Designing a minibinder for a DUF192 protein

The target is a DUF192 domain-containing protein from Candidatus Micrarchaeota. Its binding site combines a short helix, rich in nonpolar and positively charged side chains, with neighbouring loops that carry several aromatic rings.

Target sequence: MSFPAEFEIADTMLKRARGLMFRSKIEKPLLFILPSESRESSTIHSFFVAFPFDAVFLNSKGIVVDIRENIQPFTLRITPVKPAKYIIELRAGEVRRRKIRIGSKLLRKAYI

The starting design, a three-helix minibinder of 72 residues: NGLRELHRELSQILLGQMGVDPSLSPRELRRAIEAAAEESERERAAGELSELDERTDEPIVSFLLAYVEAQQ

In silico complex, binder last:
């Protein structure tokens, strides 16, 4: 299943730092465009995020390399098992509902 | 203590997300954080920030600057 998305885009320094902090909910999927394809720049946290969420880590080809479902608030240092160029943050349960798996190609070049 | 360690760890994650190497000198870190604040100000002036985003950016910048000051 192709991933349809109207994304909120985090492509600047503070957009990436902000993430989901202090929000009441995820209204649409949040797409992080990371400054490099590395495990360091793709490490996330859920401090000051009041709800659980799913995270999908993608390489530069838009292919899923790691998935973390149901990340709970106040989780520090969520680092993907492989370097990522993109992260998609979704409402908790959306990875399962959308049947997203390691190896899924979720992003087309238009999101680059 | 625990709060100091959390401040350090979260600051390092935030810097990484911003594309800033956490191992940079305090002067270099401060310059990078200030550049991010300038970027946010340009977005605000262009009408591209929601009120929530604008109010979220200020504490992030202050949190990171406090971390840098603690390194000195």
């Amino acid at each position: 299943m192709s991933f349809p998305a109207e994304f909120e885009i985090a492509d600047t320094m503070l957009k990436r730092a902000r993430g989901l902090m202090f929000r009441s909910k995820i209204e649409k999927p949040l797409l992080f465009i990371l400054p490099s394809e590395s495990r360091e720049s793709s490490t996330i946290h859920s401090f000051f995020v009041a709800f659980p969420f799913d995270a999908v880590f993608l390489n530069s080809k838009g292919i899923v390399v790691d998935i973390r479902e149901n990340i709970q608030p106040f989780t520090l240092r969520i680092t993907p098992v492989k370097p990522a160029k993109y992260i998609i943050e979704l409402r908790a349960g959306e990875v399962r509902r959308r049947k997203i798996r390691i190896g899924s190609k979720l992003l087309r070049k238009a999101y680059i | 203590n625990g709060l100091r360690e959390l401040h350090r760890e979260l600051s390092q994650i935030l810097l990484g997300q911003m594309g800033v190497d956490p191992s940079l000198s305090p002067r270099e870190l401060r310059r990078a954080i200030e550049a991010a604040a300038e970027e946010s100000e340009r977005e605000r002036a262009a009408g591209e920030l929601s009120e929530l985003d604008e109010r979220t950016d200020e504490p992030i910048v202050s949190f990171l600057l406090a971390y840098v000051e603690a390194q000195q």

At the outset, the binder's first helix lays L6, L10 and I13 across a patch that includes target H45, F47 and L76. Its second helix meets target T12, M13 and L14, while its third offers D53 and D57 to target R18.

All structures and outcomes here are computed predictions, with nothing measured at the bench. Each trial makes substitutions in the binder and is compared with the template, meaning the best design so far.

Problem: What happens with M18K/S40Y/L52Y, one substitution in each helix?

Solution: Predicted affinity falls sharply, and the binder adopts a different pose. Binder M18 rests against target M13 and A17 and makes a backbone hydrogen bond to target R16, whereas lysine finds no lasting partner. Binder Y40 reaches target M13, and Y52 holds no contact. Putting a charge in a nonpolar spot may be costly, but the three effects cannot be separated.

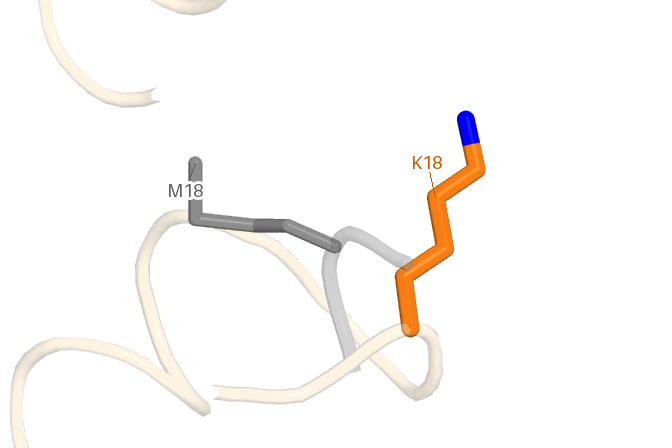
M18K with the old binder laid onto the new pose, the old side chain gray and the new one orange; target residues, otherwise blue, are too distant to be drawn. Throughout, dashed lines are the polar contacts of just the one model drawn; the text follows the consensus of the predictions, so the two can differ.

Problem: How does the design respond to Q17I/A32S/E43P, in the first two helices?

Solution: Predicted affinity is about level. Isoleucine keeps the backbone hydrogen bond to target R16 and adds packing against target F32 and L34. Proline gives up a salt bridge to target R18, and binder position 32 stays peripheral. These changes may offset one another, and the template stays.

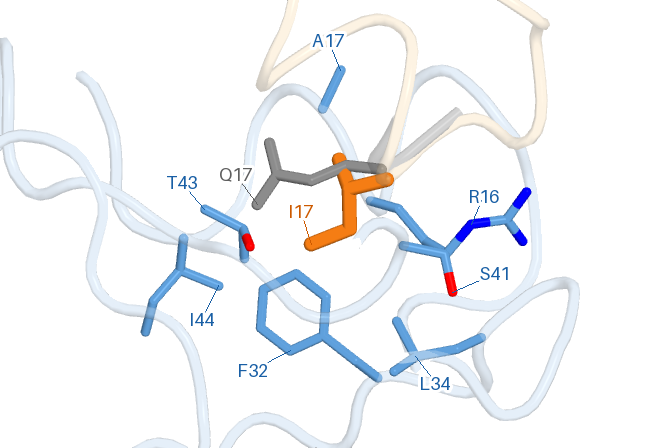
Q17I among target residues including R16, F32 and L34.

Problem: What does T56V do in the third helix?

Solution: It brings a predicted gain and becomes the template. Valine replaces threonine's hydroxyl with a methyl group, yet both lie against target R18 and F22, so the local contacts do not explain the gain. Elsewhere, binder E43 switches its salt bridge from target R18 to K15, and binder D21 no longer sits near the like charge of target E40.

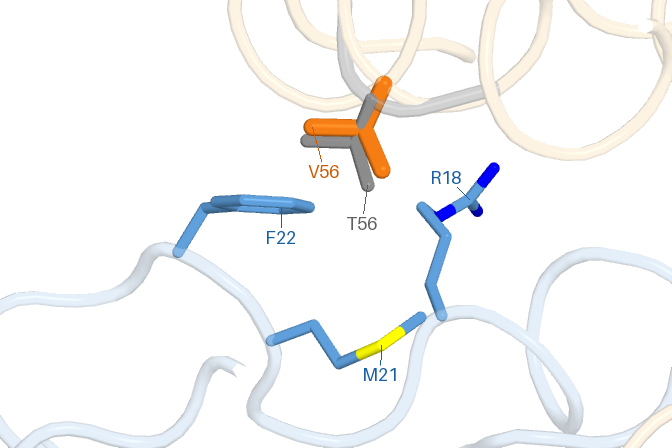
T56V beside target R18, M21 and F22.

Problem: What follows from L10Y, in the first helix?

Solution: The result is a large predicted loss. In this template leucine touches target H45, while tyrosine also reaches target F47, F48 and L76. However, binder E9 loses its salt bridge to target R77, and binder I13 leaves target I44. The bulkier ring probably unsettles its neighbours, so touching more residues need not mean fitting better.

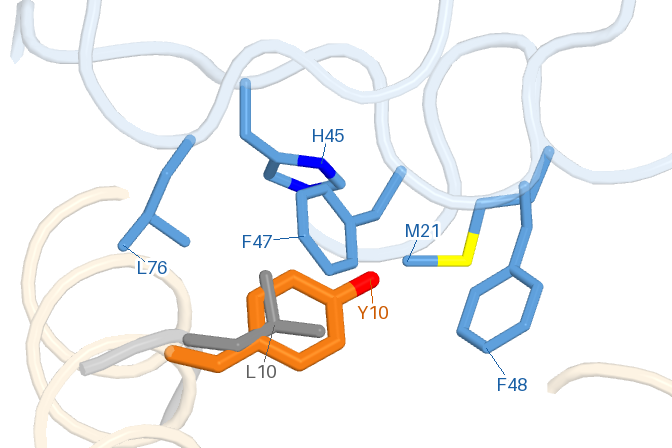
L10Y with target M21, H45, F47, F48 and L76.

Problem: Does L49R, in the loop before the third helix, change anything?

Solution: The prediction hardly moves, and the substitution is not kept. Leucine and arginine both merely graze target R18, which may be why a new charge matters so little here.

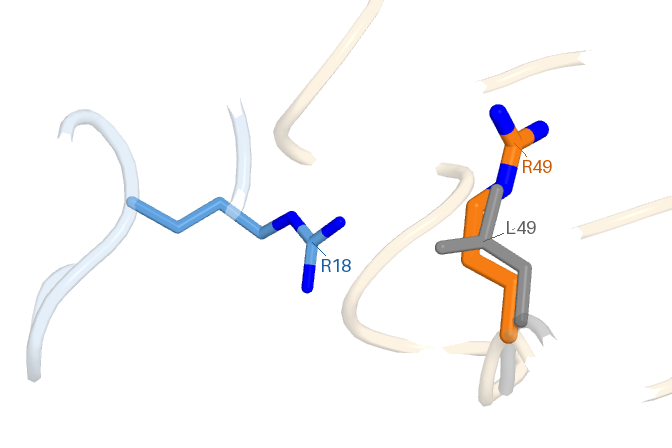
L49R near target R18.

Problem: How does G16R/E43D, in the first and second helices, fare?

Solution: The modelled interface improves, and both substitutions carry forward. Glycine offers almost no contact, but the new binder R16 lies against target E40, an oppositely charged partner, though without a salt bridge. The shorter D43 keeps the hydrogen bond to target T12 and nestles against target T12 and K15, while binder E48 takes over the salt bridge to K15. Either substitution could be responsible.

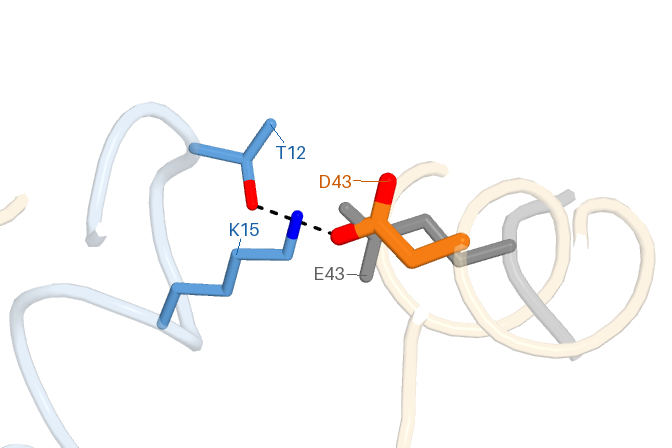
E43D next to target T12 and K15.

Problem: What comes of L14M/L49I/P59L, in the first helix, the second loop and the third helix?

Solution: Predicted affinity rises, making this the template. Binder positions 14 and 49 keep their respective partners, target A17 and K15, and position 59 still has no stable contact. The additions lie elsewhere: binder L10 meets target F47, Q17 leans on target R16, and I60 reaches target L14. Removing a proline may steady the third helix, though no substitution is tested alone.

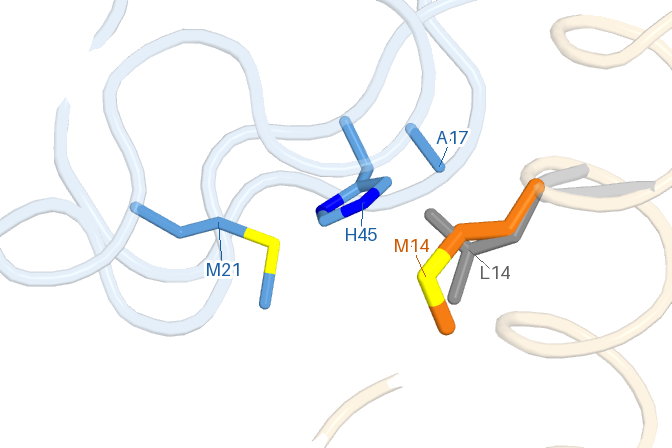
L14M with target A17, M21 and H45.

Problem: Where does I33S/D43S/D53E, in the second and third helices, take the design?

Solution: It leads to a predicted loss. Serine 43 drops the hydrogen bond to target T12. Glutamate 53 still touches target R18 but loses the salt bridge, suggesting that reach matters as well as charge. Binder position 33 is off the interface, so any effect there is probably on the fold.

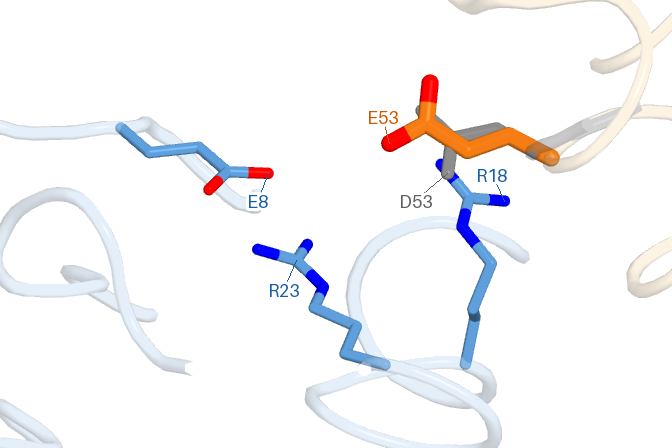
D53E alongside target E8, R18 and R23.

Problem: What is the effect of Q17S/E48Q/D57I, in the first helix, second loop and third helix?

Solution: The modelled interface deteriorates. Serine retains the backbone hydrogen bond to target R16 but lacks glutamine's packing. The other two substitutions remove the acids that pair with target K15 and R18. Weaker charge matching with this basic helix is a plausible cause, although this trial cannot say which acid matters.

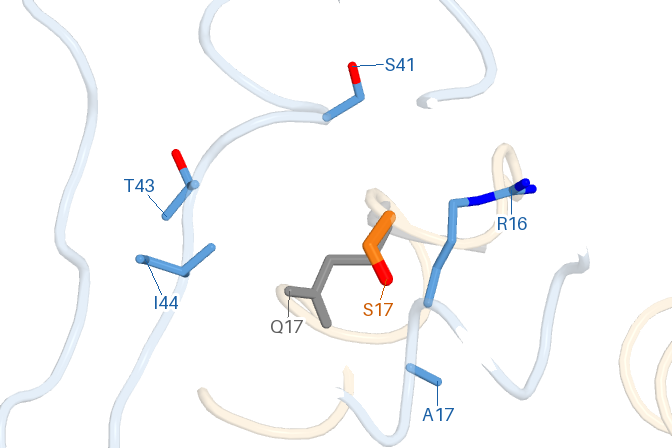
Q17S with target R16, A17, S41, T43 and I44.

Problem: How about L10Y/M18E/V56W, in the first and third helices?

Solution: Predicted affinity drops steeply. Tyrosine keeps leucine's partners, but binder L6 comes away from target F47 and L76. Glutamate 18 gains a salt bridge to target R16 while losing target L14 and A17, and tryptophan 56 keeps target F22 but loses R18. L10Y alone causes a large predicted loss in an earlier template, so it may suffice here.

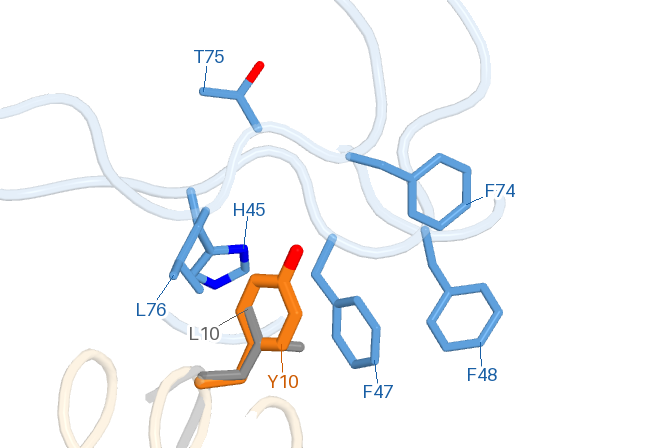
L10Y among target residues including H45, F47, F48 and L76.

Problem: What does R16Y/E39Q/D57P, one substitution per helix, produce?

Solution: It produces a predicted loss. Tyrosine lies against target E40 as arginine does. Glutamine 39 loses glutamate's packing on target T12 and M13 and its hydrogen bond to the M13 backbone. Proline 57 removes a salt bridge to target R18 and may distort its helix. The contacts point toward the latter two without isolating either.

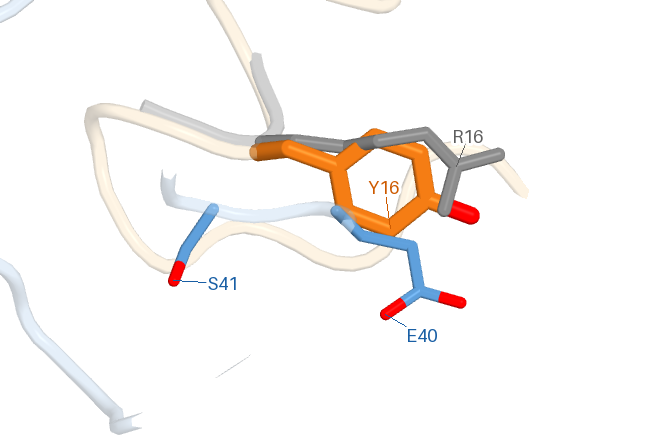
R16Y beside target E40 and S41.

Problem: How does L10E/A37V/D53I, also spread over the three helices, compare?

Solution: The modelled interface deteriorates badly. Glutamate 10 hydrogen bonds to target H45 but loses target L76, and it brings a charge to a largely nonpolar patch. Isoleucine 53 touches target R18 without aspartate's salt bridge, while binder position 37 remains marginal. The mismatched chemistry at 10 and 53 may contribute in both places.

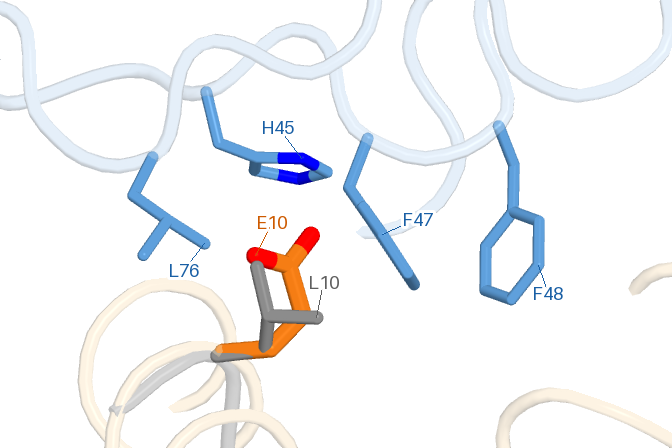
L10E facing target H45, F47, F48 and L76.

Problem: What does D57W do by itself in the third helix?

Solution: Predicted affinity falls. Tryptophan keeps contact with target L14 and adds target K15, but it cannot replace the salt bridge to target R18. Binder M18 and S40 also slip off target L14. This single substitution suggests that a small acid suits the position better than a broad ring.

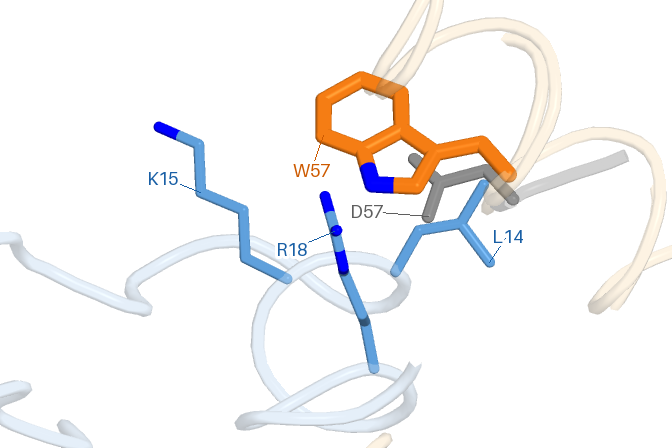
D57W with target L14, K15 and R18.

Problem: And G19I, in the loop after the first helix?

Solution: This is a predicted loss. Both residues only brush target P35, yet binder E39, S40 and I49 lose packing on target M13, L14 and K15, respectively. Glycine can adopt backbone angles that isoleucine resists, so the effect may travel through the shape of the loop.

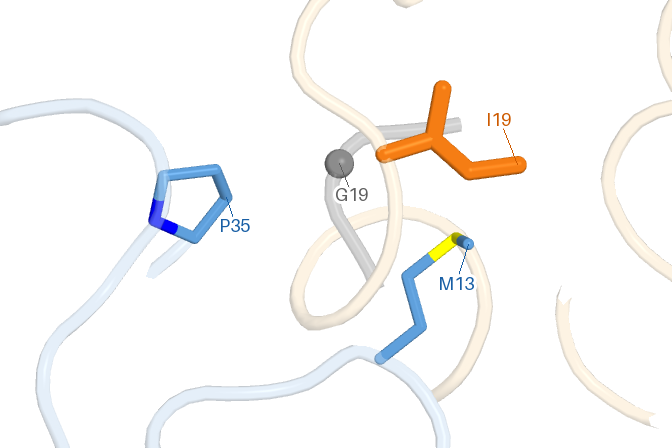
G19I near target M13 and P35.

Problem: What happens when the loop substitution E48Q is made alone?

Solution: Predicted affinity is essentially unchanged, as is the template. The neutral amide gives up the salt bridge to target K15, so that pair appears dispensable. The earlier predicted loss with Q17S/E48Q/D57I therefore more likely stems from its other substitutions.

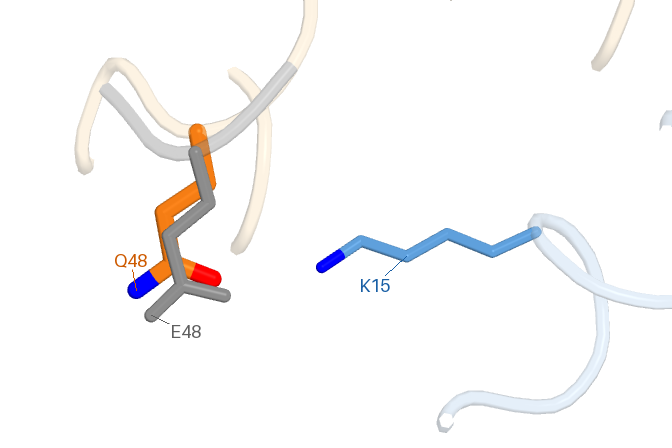
E48Q beside target K15.

Problem: How does D43E/S50G/E58R, running from the second helix into the third, turn out?

Solution: It roughly ties with the template and is not adopted. Glutamate preserves aspartate's hydrogen bond to target T12, and binder positions 50 and 58 have no lasting target contact before or after. Either acid seems acceptable at 43, hinting that G16R matters more in the earlier G16R/E43D pair.

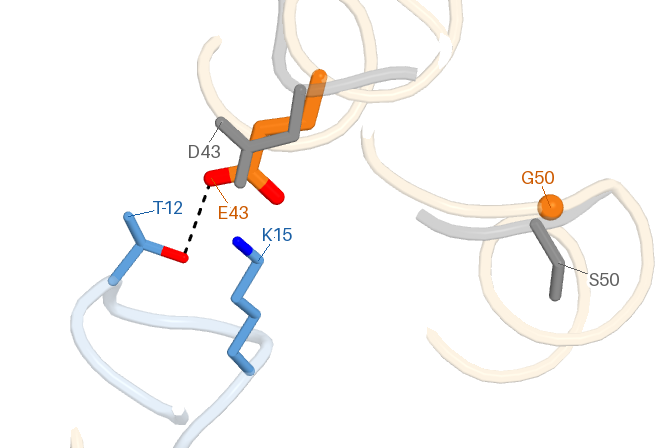
D43E and S50G with target T12 and K15.

Problem: What results from A37S/V56E, in the second and third helices?

Solution: There is no clear predicted change, so the template stands. Serine, like alanine, only skims target L14. Glutamate lies against target R18 and F22 just as valine does, perhaps using the carbon portion of its side chain. Binder position 56 apparently need not be strictly nonpolar.

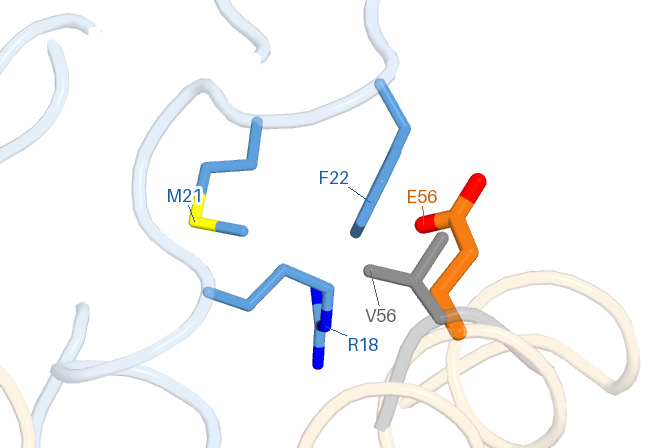
V56E next to target R18, M21 and F22.

Problem: What about A37S/I49T, in the second helix and the loop after it?

Solution: Predicted affinity holds about steady, and neither substitution is kept. Serine 37 remains at the fringe, and threonine loosens isoleucine's contact with target K15. As with L49R, this loop position seems tolerant.

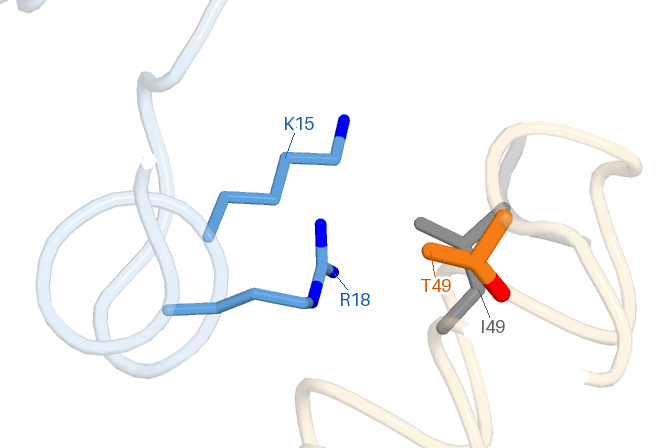
I49T near target K15 and R18.

The best design overall carries L14M/G16R/E43D/L49I/T56V/P59L. It shows a large predicted gain over the start, and its interface is modelled with confidence.

Final sequence: NGLRELHRELSQIMLRQMGVDPSLSPRELRRAIEAAAEESERDRAAGEISELDERVDELIVSFLLAYVEAQQ

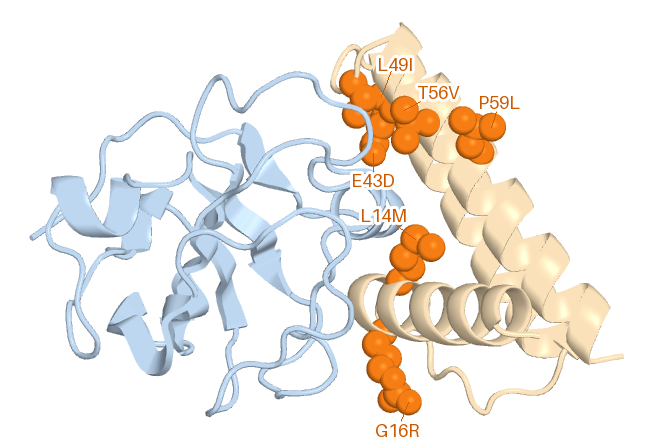
The final complex, with the target pale blue, the binder pale orange and the side chains that differ from the start as orange spheres.

The predictions favor a binder that covers two patches with nonpolar side chains. Binder L6, L10 and I13 sit on the loops around target H45, F47 and L76, flanked by a salt bridge from binder E9 to target R77. Binder M14, M18, A36, I60 and V61 gather around target M13, L14 and A17. At binder 56, against target R18 and F22, valine is favored over threonine, though glutamate appears tolerated.

Around that core, the predictions favor well-placed polar groups: aspartates at binder 53 and 57 for target R18, glutamate at 39 for the target M13 backbone, and either acid at 43 for target T12. Arginine at binder 16 may help beside target E40. Among these, only position 57 is tested alone. Binder loop positions 48 and 49 are more forgiving.

The clearest things to avoid, on these predictions, are tyrosine at binder 10, tryptophan in place of D57 and isoleucine in place of G19. Combined substitutions also argue, less firmly, against a charge at binder 10 or 18 and against giving up either salt bridge to target R18.